User: The target is the nitrite reductase small subunit NirD from Actinomycetota: MTLLEQPLAPTPAGIAPTVAAAGFHPVCAIDRLTPDRGVAALVEGTAVALFHLSGGEIAAIDNVDPASGASVLSRGIVGEVEGVPTVASPLYKQRFDLRSGRCLDDEARAVRAHEVRCEAGVVHVRLRR

The starting minibinder is: LPRYMKTRILAAEIVYQGDPDPRYLLMEAVDEDGNEQFVSLSKETDYRIYVEDGELMIDVRLN

Computed backbone of the complex, before any changes:
């Protein structure tokens, strides 16, 4: 068995298991994301805002601003508060933590923060419940 | 009431990932307000593609 085939698939060239097997959905090439500028994406019917941050981190949150119900967070202003990357809603100016989805200006508000991976130059998103 | 996002398709490609069934349709599209967005669909996404006034359109059911 091991002479011609391995009983467990070898790790090819440092590549992790496929992102599809982990529930990640491909969205776009990473070079389509301008640093510190949000991009809107519709992933399986969920409106997502993607951010390629200037430090190289990629963040994904719901695009819907809970204060207004409008899908606008991708058009918000990216900033930072005490080392935490944020986006400010263009409508109500409330700031959301891009890693956790919590609103910095109102404890009662939050958006979902989704998992992101970049594989072979393609950004993938795994939606959170 | 279910909501749908109606967009005009600018570009599309089919992406195969691993086993024979996982396929994704990746699109660049423009909504009715002129805002560009990416669209990522699997076989389980509720959408329809059609032609309206010579343009390729897609309606995606919002969650």

Advisor: All structures and binding effects here are computed predictions, not measurements.

User: Binder F38 touches target C28, R32, V39 and A41, and pairs its backbone with A40 and L42. Would F38K bind better or worse than the starting parent?

Advisor: Far worse, by prediction. No reliable pose emerges; lysine probably suits neither the nonpolar patch nor the positive target R32.

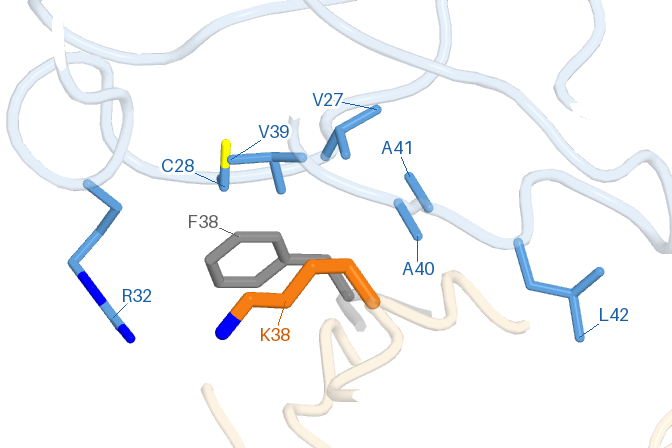
F38K overlaid on the parent's pose, old side chain gray and new orange, with target C28, R32, V39 and A41 blue. Each close-up shows one of several predicted models, with close polar atoms joined by dashes; the text counts only contacts that most of the models share.

User: Binder L62 touches target L42. How does F38W+L62D affect the bound state?

Advisor: It is predicted to be greatly destabilised, with no dependable pose. Tryptophan may be too bulky, or aspartate too polar beside leucine.

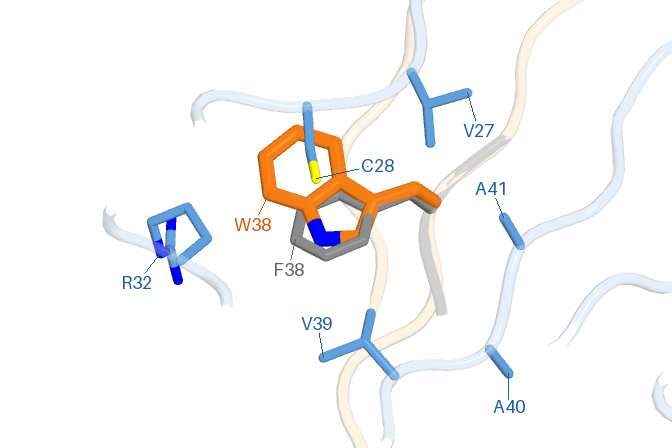
F38W with target C28, R32, V39 and A41.

User: Binder V39 contacts target L42, and binder S42 hydrogen-bonds to target E44. Rate V39Y+S42I.

Advisor: Very harmful, the predictions suggest. Placement becomes uncertain; crowding by tyrosine or loss of serine's hydroxyl could be responsible.

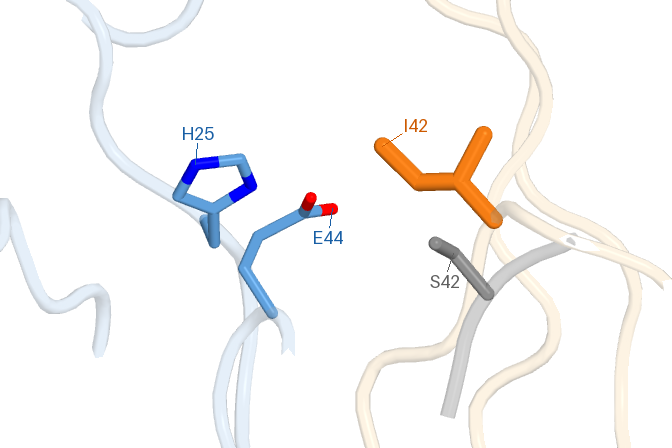
S42I with target H25 and E44.

User: Q37, on the binder's third strand, touches target A40. Is Q37W a help, a hindrance or neither?

Advisor: A large predicted help, and this variant becomes the parent. W37 covers target A40, A41, L42 and A47, its broad ring probably burying nonpolar surface that glutamine leaves exposed.

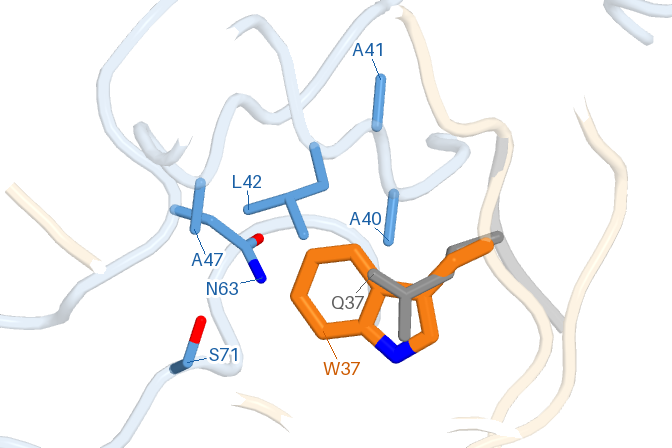
Q37W with target A40, A41, L42 and A47.

User: The binder's terminal N63 hydrogen-bonds to target E44, G45 and T46 and rests against G45. Is binding lost with N63S?

Advisor: No, predicted binding is about the same, and the parent stays. Serine gives up the packing but keeps those hydrogen bonds, which apparently suffice.

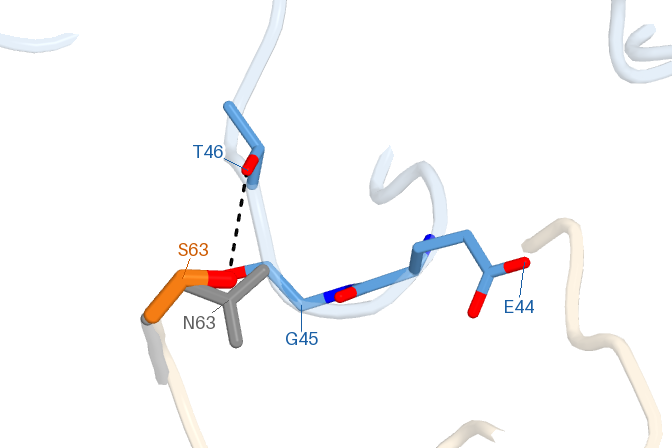
N63S with target E44, G45 and T46.

User: Binder W37 spans target A40, A41, L42 and A47. What does W37H do to the strength of the complex?

Advisor: Weakens it, as modelled. Histidine reaches only target A40, and the pose shifts, rearranging contacts around target P26 and H124. The smaller, more polar ring likely covers too little.

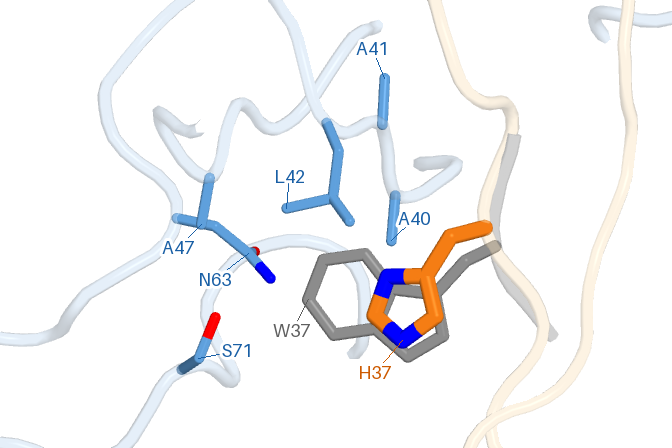
W37H with target A40, A41, L42 and A47.

User: Binder V15, on the first strand, and P22, in a loop, make no steady target contact. Would V15Y+P22N bind better or worse than the parent?

Advisor: Better, by prediction, and both edits carry forward. Y15 meets target P26, V122 and H124, while N22 grazes target A20. Binder Q17 trades target P26 for V19, A20 and a hydrogen bond to the F24 backbone. Tyrosine's reach is a plausible cause, though this variant cannot separate the edits.

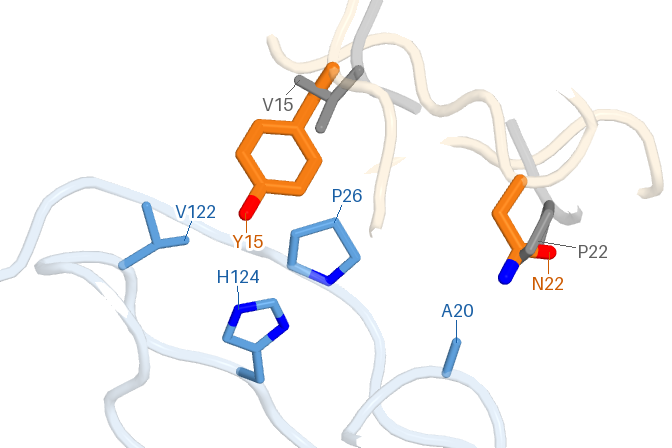
V15Y+P22N with target A20, P26, V122 and H124.

User: Binder M5 touches target L42, and Y15 lies against target P26, V122 and H124. How would you characterise the bound state with M5I+Y15L?

Advisor: Strongly destabilised in the prediction. I5 still meets target L42, but L15 keeps only target P26, and binder Q17 loses packing against target V19 and H124. Losing the ring may hurt, as may branching at position 5.

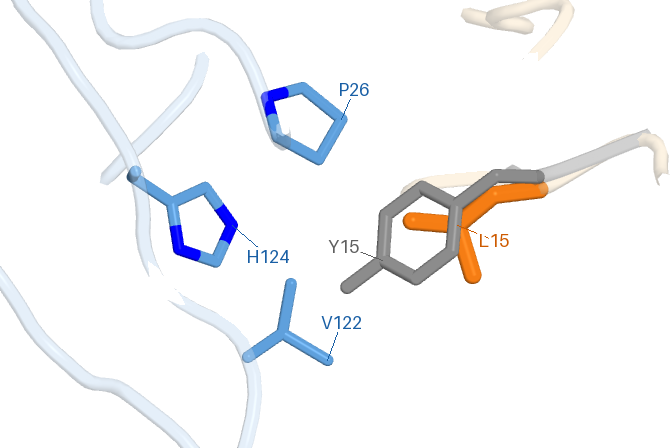
Y15L with target P26, V122 and H124.

User: L26, on the binder's second strand, contacts target P26. How does L26W rate?

Advisor: Harmful to predicted binding. Tryptophan touches target V27, C28 and V122 and hydrogen-bonds to the V27 backbone, but binder Y15 and Q17 lose packing against target H124. Its bulk seems to unsettle its neighbours.

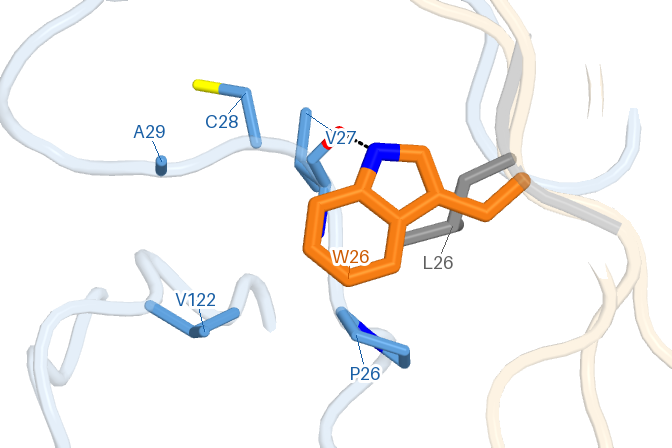
L26W with target P26, V27, C28 and V122.

User: Binder Y24 rests on target H25 and P26, sharing the latter with binder L26. What is your verdict on Y24I+L26F?

Advisor: A major predicted hindrance. I24 keeps only target P26, while F26 moves onto target V27, C28 and V122. Binder Y15 loses target P26 and H124, suggesting that the new contacts cannot replace the old.

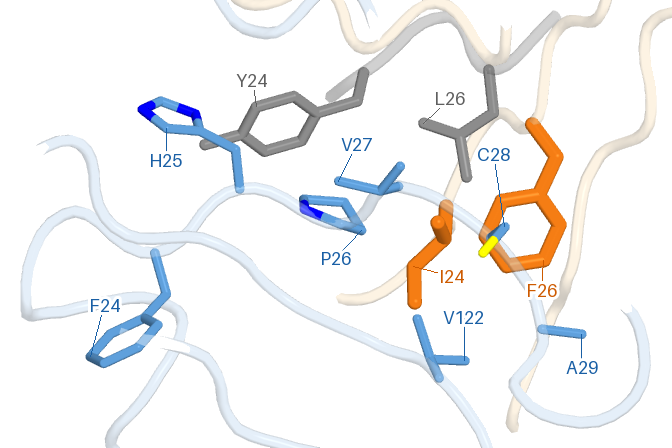
Y24I+L26F with target H25, P26, V27, C28 and V122.

User: Is binding lost with W37Q, which replaces the ring over target A40, A41, L42 and A47?

Advisor: Yes, computed binding declines. Glutamine touches only target A40, supporting the idea that broad coverage matters here.

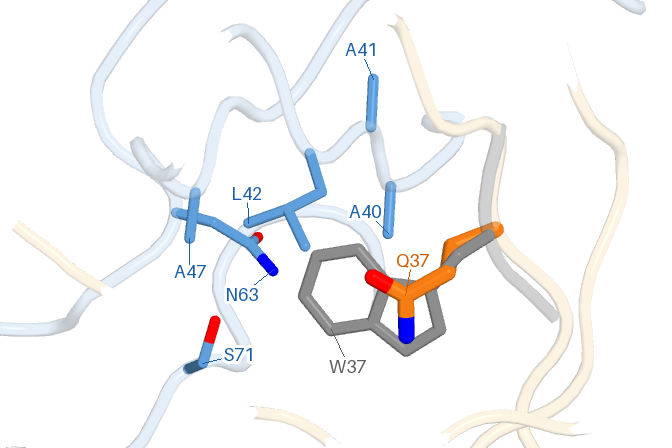
W37Q with target A40, A41, L42 and A47.

User: E28, on the binder's second strand, forms a salt bridge with target R32. What does E28R do to the complex?

Advisor: It is predicted to weaken it greatly. R28 finds no steady contact, and the pose shifts, pulling binder Y15 off its patch while binder E13 pairs with target R32. Repulsion between the arginines is the likely trigger.

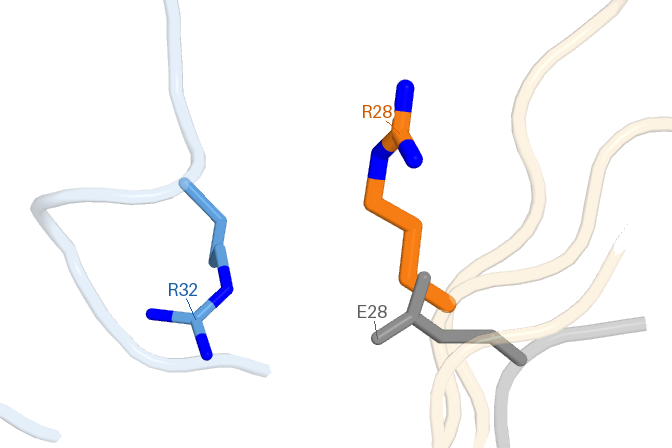
E28R with target R32.

User: Binder Y15 covers target P26, V122 and H124. Would Y15G bind better or worse?

Advisor: Worse than the parent, as modelled. Glycine makes no lasting contact, and binder Q17 and Y24 lose packing against target H124 and H25, respectively. The ring probably both supplies surface and steadies its neighbours.

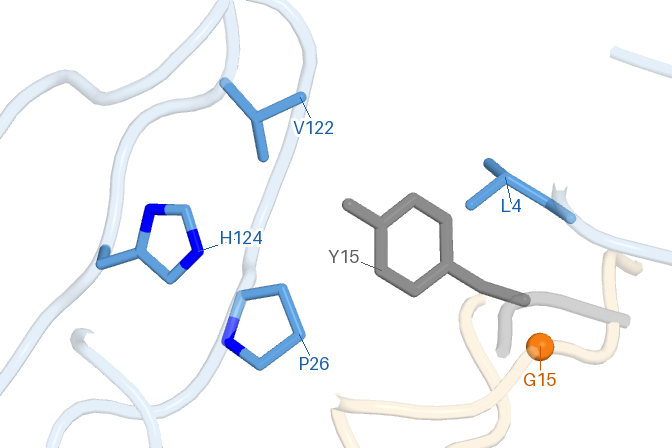
Y15G with target P26, V122 and H124.

User: Binder G18 has no steady contact. Binder S40 hydrogen-bonds to the target's P26 backbone and pairs its own backbone with target L42 and E44. How does G18M+S40M affect the bound state?

Advisor: The modelled state is greatly destabilised. M18 stays unengaged; M40 keeps the pairing and touches target H25, V43 and E44, but loses the bond to P26. Binder Y15 and Q17 also lose contacts. Position 40 may need a small hydroxyl side chain, though loop residue 18 could need glycine's flexibility.

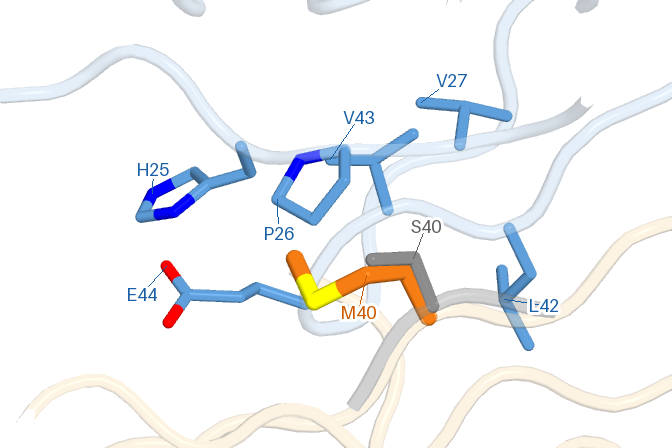
S40M with target H25, P26, V43 and E44.

User: Rate E28W, at the binder's salt bridge to target R32.

Advisor: Most likely neutral for predicted binding, so the parent stays. Tryptophan only brushes target R32, and binder Y24 gains a hydrogen bond to target H25. The bridge appears dispensable, pointing to positive charge as the trouble with E28R.

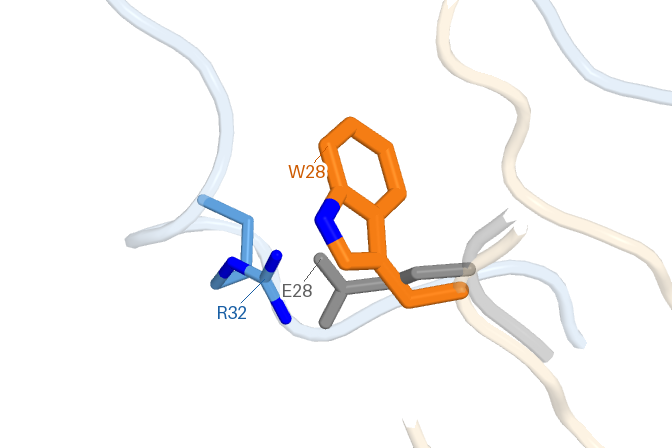
E28W with target R32.

User: Binder L26 touches target P26, and binder R61 skims target G45. Does L26V+R61E help or hinder?

Advisor: Neither, really, in the predictions, and the parent is unchanged. Both contacts persist, with small changes elsewhere. A smaller aliphatic residue seems adequate at binder position 26.

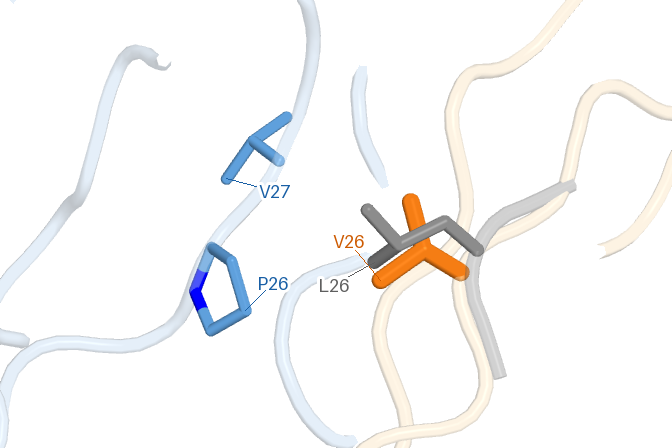
L26V with target P26 and V27.

User: Binder M5 contacts target L42. Binder Q17 touches target V19, A20 and H124, hydrogen-bonding to H124 and the F24 backbone. Is binding lost with M5A+Q17K?

Advisor: Yes, it is expected to decline. A5 hardly reaches target L42. K17 gains a salt bridge to target E119 but loses the F24 bond and H124 packing. Either edit's losses could outweigh the new charge pair.

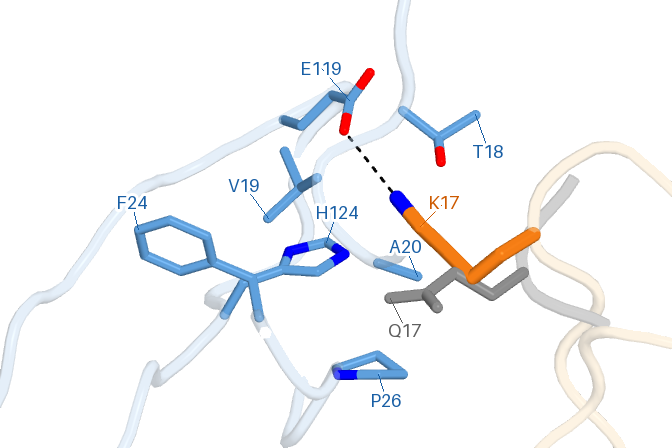
Q17K with target V19, A20, F24, E119 and H124.

User: Binder Y24 meets target H25 and P26, and F38 sits among target C28, R32, V39 and A41. What does Y24M+F38E do to the complex's strength?

Advisor: Sharply weakens it, by prediction, leaving no trustworthy pose to explain why. As with F38K, a charge on the mostly nonpolar patch is suspect, although Y24M may contribute.

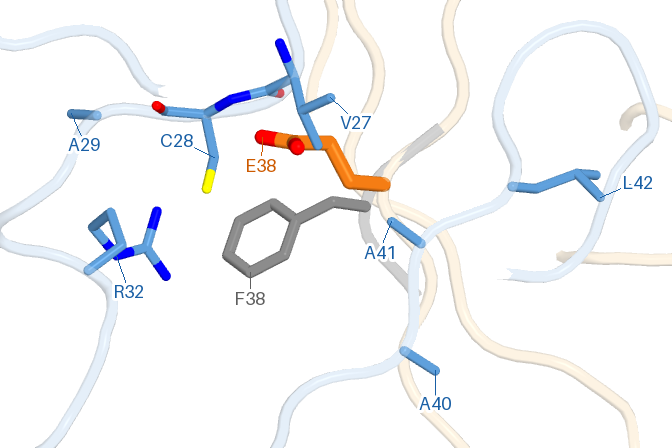
F38E overlaid on the parent's pose, with target C28, R32 and A41.

User: Which variant is best overall?

Advisor: V15Y+P22N+Q37W, predicted to bind far better than the start: LPRYMKTRILAAEIYYQGDPDNRYLLMEAVDEDGNEWFVSLSKETDYRIYVEDGELMIDVRLN

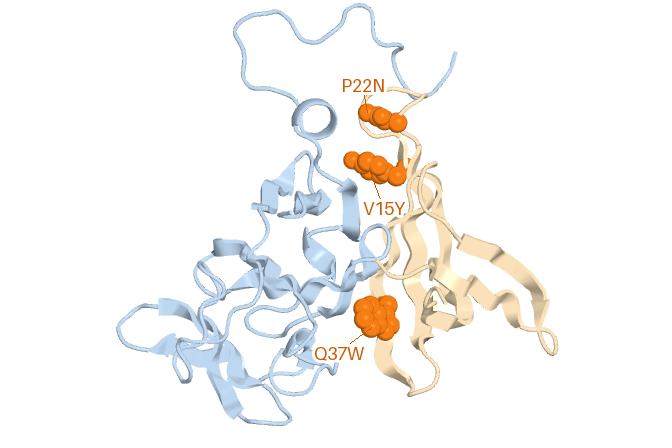
The final complex, target pale blue and binder pale orange, with side chains changed from the start as orange spheres.

User: What does this target want from a binder?

Advisor: The predictions favor a binder strand whose backbone pairs with target A40, L42 and E44. It carries a broad aromatic at 37, phenylalanine at 38 and, less certainly, a compact V39 and a small, hydrogen-bonding S40. Around target P26 and H124, they favor tyrosine at binder position 15 and a modest aliphatic residue at 26. Binder M5, Q17 and Y24 look worth keeping, though that evidence comes from paired edits.

Binder position 63 tolerates serine, and 28 accepts glutamate or tryptophan. The predictions argue against charge at 38, positive charge at 28, bulky rings at 26, and smaller replacements for Y15 or W37.